The target was the double-stranded RNA-binding domain of ribonuclease 3 from Rhodobacter capsulatus. The site covered part of its β-sheet and the adjoining loops, and the binder was a 125-residue nanobody. All structures and outcomes were computed, and none was tested by experiment.

Target sequence: DPKTALQEWAQARGLPPPRYETLGRDGPDHAPQFRIAVVLASGETEEAQAGSKRNAEQAAAKALLERLER

Starting binder: QVQLVESGGGVVQPGRSLRLSCAASGSTSNLFAMGWYRQAPGKQRELVASIFIEGGTTNYADSVKGRFTISRDNSKNTMYLQMNSLKPEDTAVYYCYAGARSSYSGESVRAKQYWGQGTQVTVSS

The two are predicted to dock like this:
Amino acid sequence: DPKTALQEWAQARGLPPPRYETLGRDGPDHAPQFRIAVVLASGETEEAQAGSKRNAEQAAAKALLERLER
Amino acid sequence: QVQLVESGGGVVQPGRSLRLSCAASGSTSNLFAMGWYRQAPGKQRELVASIFIEGGTTNYADSVKGRFTISRDNSKNTMYLQMNSLKPEDTAVYYCYAGARSSYSGESVRAKQYWGQGTQVTVSS
């Protein structure tokens, strides 16, 4: 549940909620790939690509959270 | 690439004001947020104020709310921090930062966070 975990990480630090931005959509219509960035007011961001916006958002949030908790 | 240059720091007495500036140059079209961190000796760096570029949503640390105001002049790619009613505990090096989404053109997917060199603010009698 990486989107919820990232939101809690931001709240604990007094930041507004993360934002998710669609960067692009590639591939054929029956097998699309969505590129998504997650951005924080702190200036931190990660991005990911997946077959749905929801999965790409979850992957981006997971990647950002992993980097932040290192 | 984005370059950030701070100015406006100095030594002031308690209760006085300072205005910090952060001028951004270079490839600024992909910036999503800007703001200020500060770091006092022996302390961890803390986020002071931020602004999301789209929509202009601002955020402030509790310790500066009501005294500090972040703003941005889009025409000059310059961000400001108005610091009023300064206290000795505001003494720190202030760093501006900017976050940029990676612009994918086949090579890089990593995001960028840019930092200025810092400007000293000292509040002392």

Numbering is sequential along each chain, and residues belong to the binder unless marked as the target's. The site centred on target Val39, Leu40 and Ala41 and the turn at target Ser42 and Gly43, with target Arg19, Glu21 and Glu47 supplying charge. Each round was built on the best design so far, called the reference, which at first was the starting binder.

In round 1, swapping Ala33 to Val and Val109 to Leu gave a large predicted loss of affinity. Position 33, in CDR1, still rested on target Ala41, and position 109, in CDR3, still had no lasting contact. Asn59 lost its hydrogen bond to the backbone of target Gly14, but this hardly explained so large a drop.

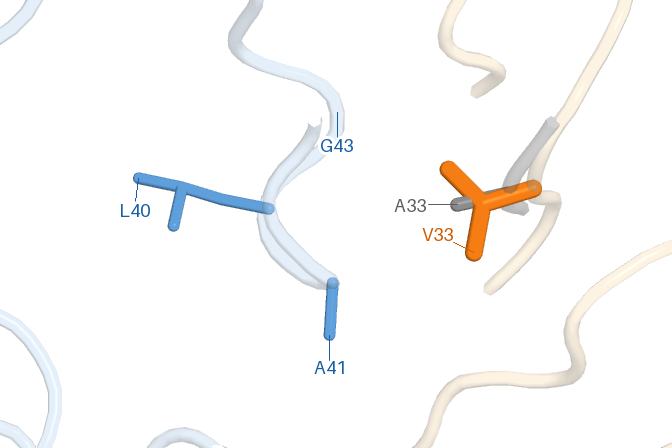
Ala33 to Val, with the old side chain gray, the new one orange, and target Leu40, Ala41 and Gly43 blue. Throughout, dashed lines are the polar contacts of just the one model drawn; only those that persist from model to model count as bonds in the text.

With Phe32 to His and Gln113 to Leu in round 2, the modelled complex appeared far less stable than the reference. His32 kept the CDR1 contacts with target Val39, Gly43 and Thr45, though with a more polar ring. Leu113, in CDR3, still touched target Gly43 but could not replace the glutamine's hydrogen bond to the backbone of target Ser42. Either change may have contributed.

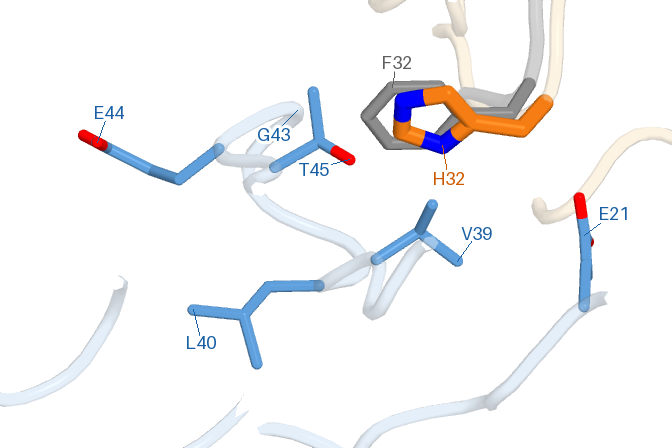
Phe32 to His beside target Val39, Gly43 and Thr45.

Carrying Phe52 to Glu and Asn59 to Asp, the round 3 binder was predicted to be much weaker. In the reference's CDR2, Phe52 lay against target Pro16, Arg19, Leu40 and Ala41, while Asn59 bonded to target Gly14 and touched target Pro16. The variant could not be placed reliably, perhaps because carboxylates are costly to bury against nonpolar groups and backbone carbonyls.

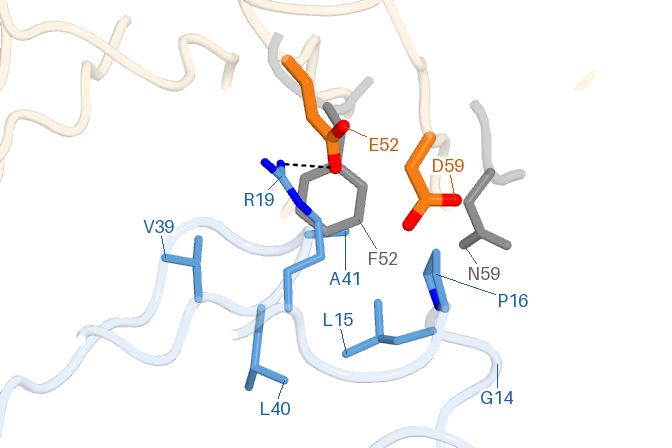
Phe52 to Glu and Asn59 to Asp near target Gly14, Pro16, Arg19 and Ala41.

In round 4, Phe32 to Leu, Phe52 to Trp and Val109 to Leu made computed binding worse. Leu32 kept only target Val39, Trp52 exchanged target Pro16 for target Val39, and Leu109 remained unengaged. Ala100 gained a backbone hydrogen bond to target Thr45, but the Asn59 bond disappeared, as did the packing of Ala33 against target Ala41 and of Arg101 against target Glu21.

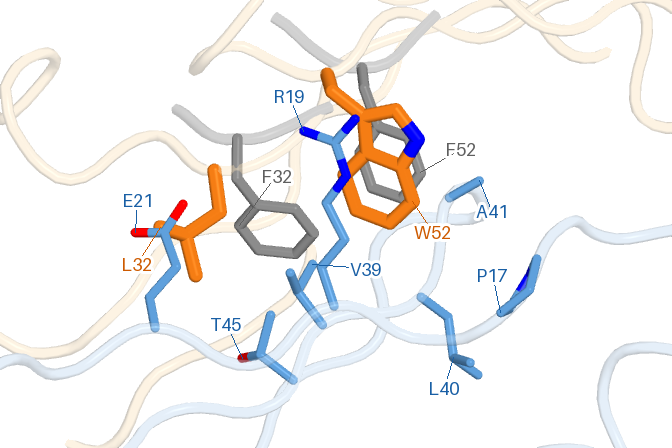
Phe52 to Trp and Phe32 to Leu with target Arg19, Val39, Leu40, Ala41 and Thr45.

As a result of Phe52 to Ile and Gln113 to Thr in round 5, predicted affinity fell sharply. No dependable binding geometry emerged. Isoleucine lacks the ring's broad face, and threonine may have been too short to reach the backbone of target Ser42.

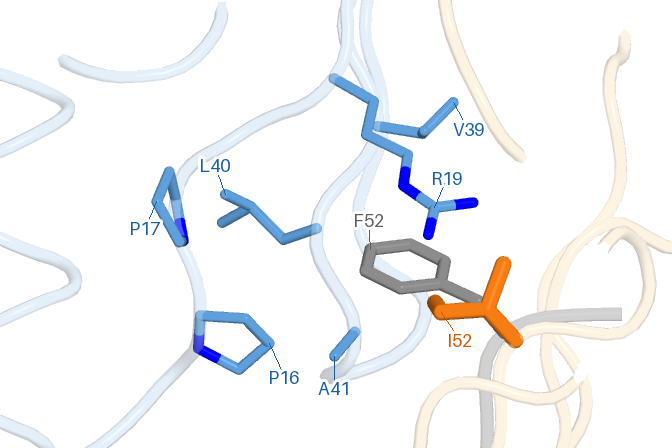
Phe52 to Ile, laid onto the reference pose, with target Pro16, Arg19, Leu40 and Ala41.

For Phe32 to Val and Arg101 to Lys in round 6, the prediction was a large loss of affinity. Val32 reached target Val39 but no longer target Gly43 or Thr45. Lys101, in CDR3, kept the salt bridge to target Glu21 and the contact with target Leu23, yet stopped packing against the glutamate. The thinner packing apparently outweighed a new backbone bond from Ala100 to target Thr45.

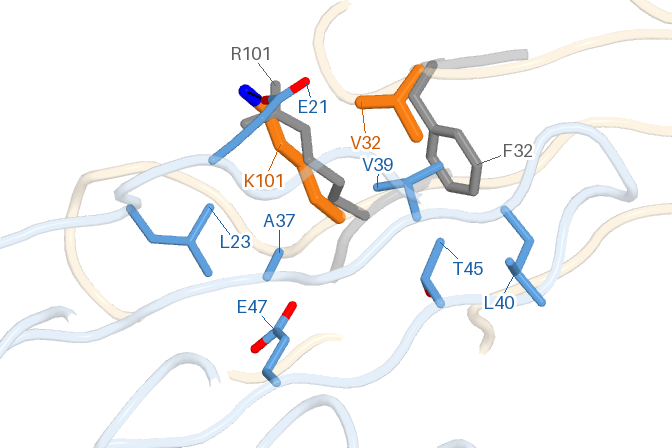
Arg101 to Lys and Phe32 to Val with target Glu21, Leu23, Val39 and Thr45.

With Phe52 to Lys, Gly99 to Lys and Ser102 to Tyr in round 7, the computed complex looked much less stable, and its arrangement was uncertain. In CDR3, Gly99 had only grazed target Gly43, and Ser102 target Leu23 and Glu47. A positive charge replacing the ring beside target Arg19 was one plausible cause, and crowding at position 99 another.

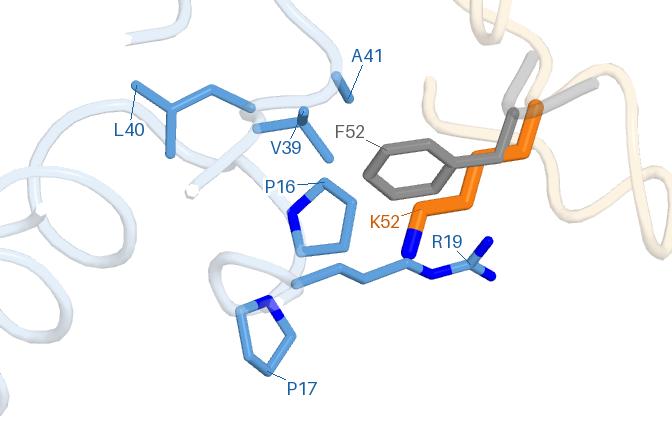
Phe52 to Lys, laid onto the reference pose, with target Pro16, Arg19, Leu40 and Ala41.

Carrying Phe52 to Ile, Gly99 to Ser and Ser102 to Asn, the round 8 binder was expected to be far weaker. It also lacked a reliable placement, despite milder CDR3 swaps. Loss of the aromatic ring at position 52 was the common thread with rounds 3, 5 and 7, although never tested alone.

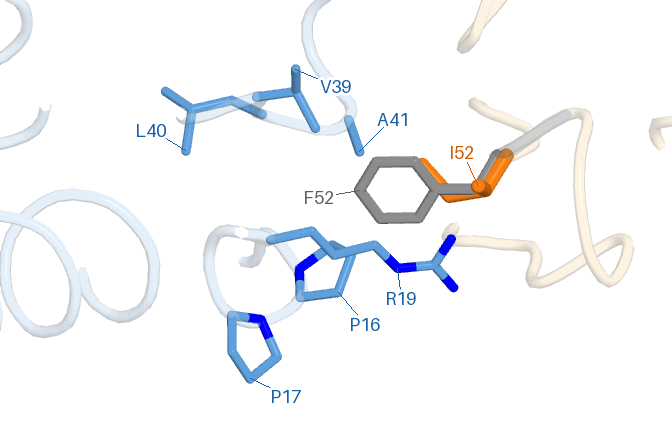
Phe52 to Ile, superimposed on the reference pose, near target Arg19, Val39 and Ala41.

In round 9, Phe32 to Leu and Glu54 to Leu worsened predicted binding. Leu32 touched target Val39 and Thr45 but lost target Gly43. Leu54, in CDR2, kept the backbone hydrogen bond to target Arg19 and added contact with target Glu21. Phe52 gained target Val39, but Ala33, Asn59 and Arg101 lost the same contacts as in round 4.

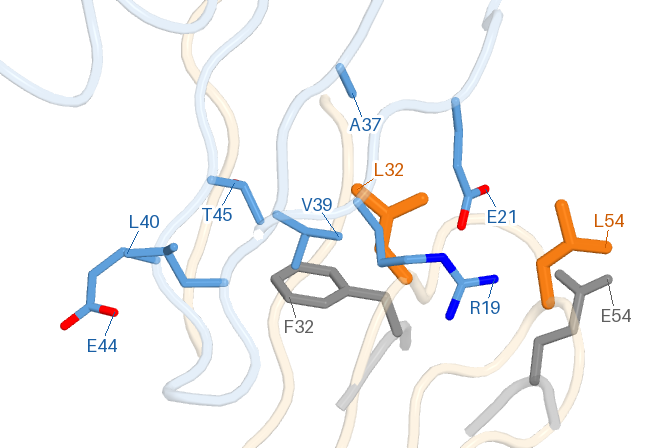
Phe32 to Leu and Glu54 to Leu with target Arg19, Glu21, Val39 and Thr45.

Following Ser102 to Phe, Tyr104 to Asp and Val109 to Asn in round 10, computed affinity dropped steeply. Phe102 settled against target Glu47 and Lys112 against target Thr45, while Asn109 stayed free. However, Asp104 gave up the tyrosine's contact with target Arg35 without forming a salt bridge, and Arg101 left target Leu23, suggesting that CDR3 had lost useful packing.

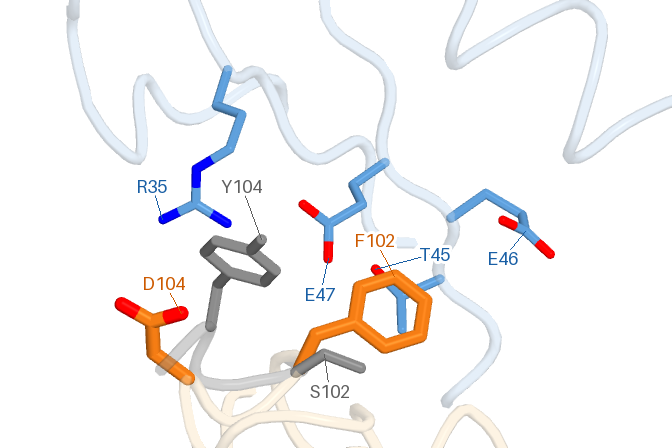
Ser102 to Phe and Tyr104 to Asp with target Arg35, Thr45 and Glu47.

For Ser50 to Val and Val109 to Leu in round 11, the predicted outcome was a large loss of affinity, with no well-defined complex. Ser50, in CDR2, had sat against target Ala41, where a branched side chain may not have fitted. Val109 had made no lasting contact, but an effect of its swap could not be excluded.

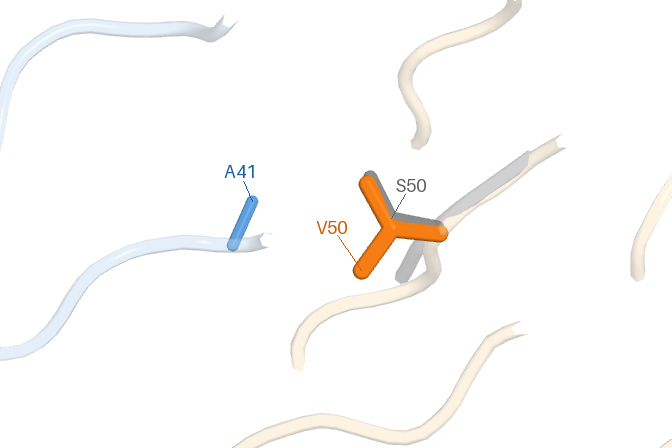
Ser50 to Val, laid onto the reference pose, beside target Ala41.

With Phe32 to Leu and Ala33 to Val in round 12, the modelled complex appeared more stable, and this design became the reference. Leu32 touched target Val39 and Thr45, while Val33 moved from target Ala41 to target Val39 and Gly43. Framework Tyr37 gained a hydrogen bond to the backbone of target Ser42, and the Ala100 backbone bonded to target Thr45. Phe52 traded target Pro16 for target Val39, and Thr57 and Asn59 lost their hydrogen bonds. Both swaps had fared poorly in other combinations, so the smaller residue at 32 may have made room for the larger one at 33.

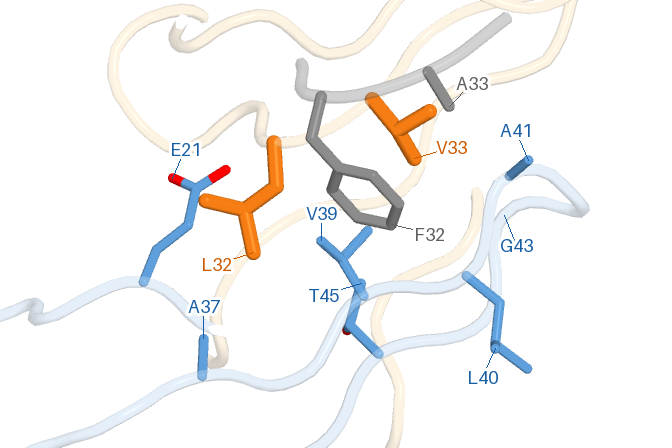
Phe32 to Leu and Ala33 to Val with target Val39, Ala41, Gly43 and Thr45.

Carrying Leu32 to Lys and Glu54 to Tyr, the round 13 binder was predicted to be much weaker than the new reference. Lys32 formed a salt bridge with target Glu21, and Arg101 another with target Glu47. Tyr54 kept the backbone bond to target Arg19 and removed a like charge near target Glu21. These gains seemingly failed to offset the loss of position 32's contact with target Thr45 and of the backbone bonds from Ala100 to target Thr45 and Ser102 to target Glu47.

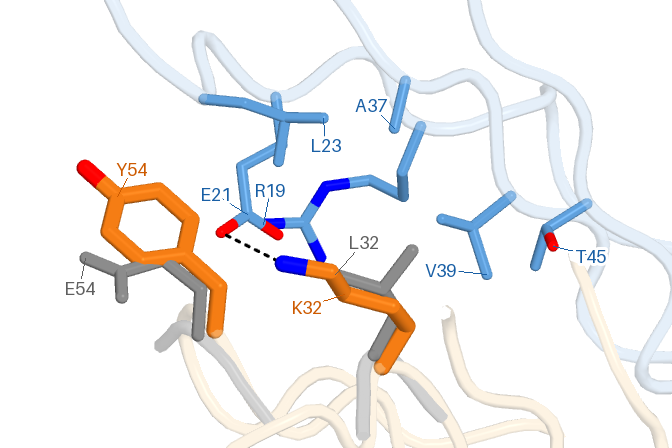
Leu32 to Lys and Glu54 to Tyr with target Arg19, Glu21, Val39 and Thr45.

In round 14, Ser50 to Asn and Asn59 to Gln made computed binding far worse. The original residues had touched target Ala41 and Pro16, respectively, whereas the variant found no trustworthy position. As in round 11, enlarging residue 50 may have crowded a close approach to the target.

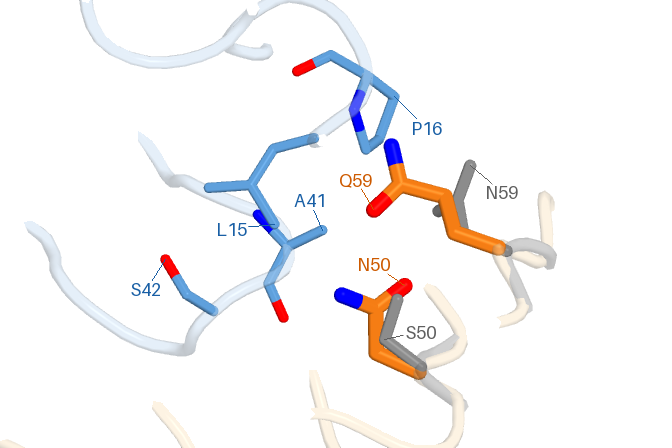
Asn59 to Gln and Ser50 to Asn, laid onto the reference pose, with target Leu15, Pro16, Ala41 and Ser42.

As a result of Phe52 to Glu and Tyr97 to Asp in round 15, predicted affinity decreased greatly. Phe52 had covered target Arg19, Val39, Leu40 and Ala41. Tyr97, in CDR3, had bonded to the backbone of target Ala41 and lain against target Ser42 and Gly43. No convincing complex remained, probably because short acidic side chains could not replace this aromatic packing.

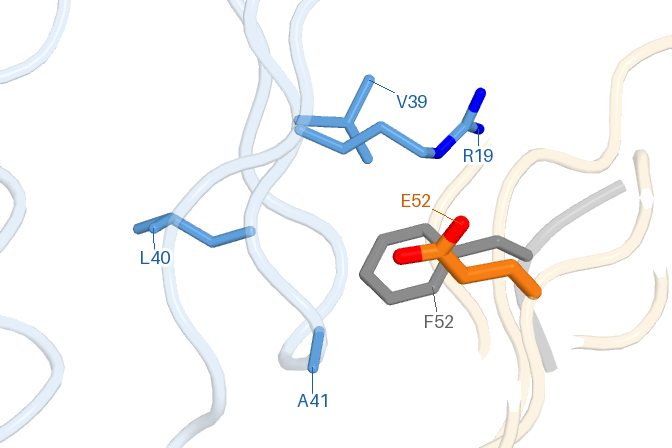
Phe52 to Glu with target Arg19, Val39, Leu40 and Ala41.

For Gly99 to Val, Ser102 to Ile and Val109 to Leu in round 16, predicted affinity was about unchanged, and the reference was retained. The binder shifted, and Val99 packed against target Val39 and Gly43, where glycine had made little contact. Leu109 reached target Leu23 and made a backbone bond to target Arg35, but Ile102 lost the bond to target Glu47. Leu32 moved to target Glu21, and Val33 from target Val39 to target Ala41. Gains and losses appeared to cancel.

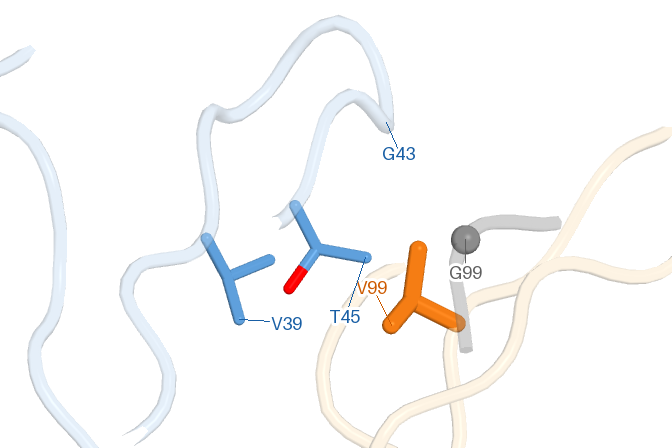
Gly99 to Val with target Val39, Gly43 and Thr45.

In round 17, Phe52 to Trp, Gly99 to Val and Ala111 to Val improved predicted binding, and all three were kept. Trp52 presented a larger ring to target Arg19, Val39, Leu40 and Ala41. The binder again shifted, with Val99 meeting target Val39 and Gly43 as Leu32 and Val33 moved to target Glu21 and Ala41. Where alanine had scarcely reached the surface, Val111 packed against target Ala37 and Thr45 and made a backbone bond to target Glu47. Fuller nonpolar coverage probably helped, but no swap was isolated, and both Trp52 and Val99 had appeared earlier without a gain.

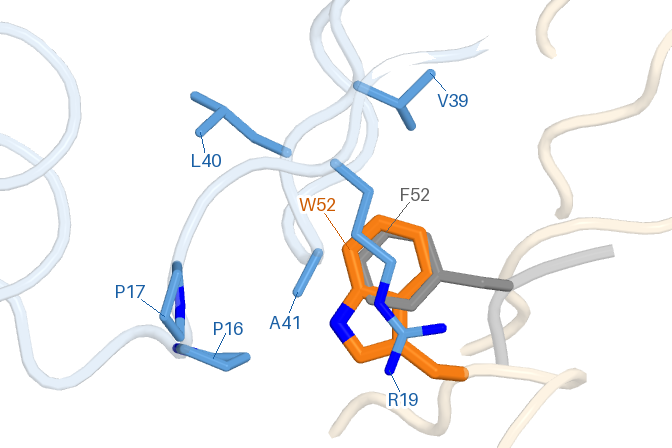
Phe52 to Trp with target Pro16, Arg19, Val39, Leu40 and Ala41.

The round 17 design was the best overall, differing from the start by Leu32, Val33, Trp52, Val99 and Val111.

Final binder: QVQLVESGGGVVQPGRSLRLSCAASGSTSNLLVMGWYRQAPGKQRELVASIWIEGGTTNYADSVKGRFTISRDNSKNTMYLQMNSLKPEDTAVYYCYAVARSSYSGESVRVKQYWGQGTQVTVSS

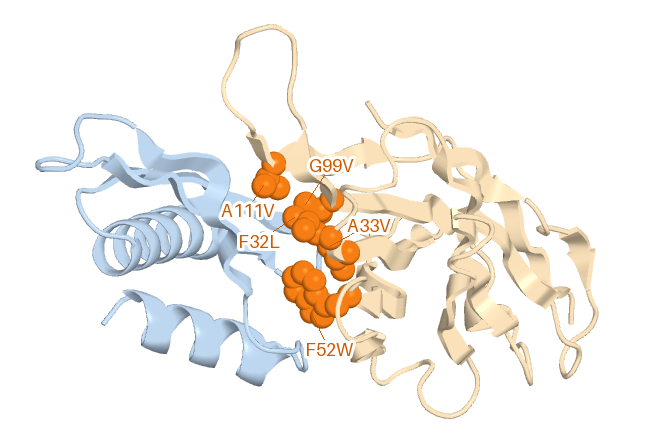
The final complex, with the target pale blue, the binder pale orange, and side chains that differ from the start as orange spheres.

Overall, the predictions favored a binder that enclosed target Val39 through Gly43 with aromatic and compact side chains. This meant an aromatic ring at 52, a small serine at 50, and a tyrosine at 97 that both packed and bonded to the target backbone. Leucine at 32 was favored together with valine at 33, as were valines at 99 and 111 together with tryptophan at 52. Around this core, Tyr37 and Gln113 bonded to the backbone of the target's turn, Arg101 and Arg110 paired with target Glu21 and Glu47, and the backbones of Glu54, Val109 and Val111 bonded to target Arg19, Arg35 and Glu47.

The predictions disfavored designs with a nonaromatic residue at 52, a larger one at 50, a polar or charged one at 32, or aspartate replacing Tyr97 or Tyr104, as well as those that replaced Arg101 or Gln113. Because every round combined swaps, these preferences remained inferences, but complementary packing with backbone hydrogen bonds fared better in the models than added charge.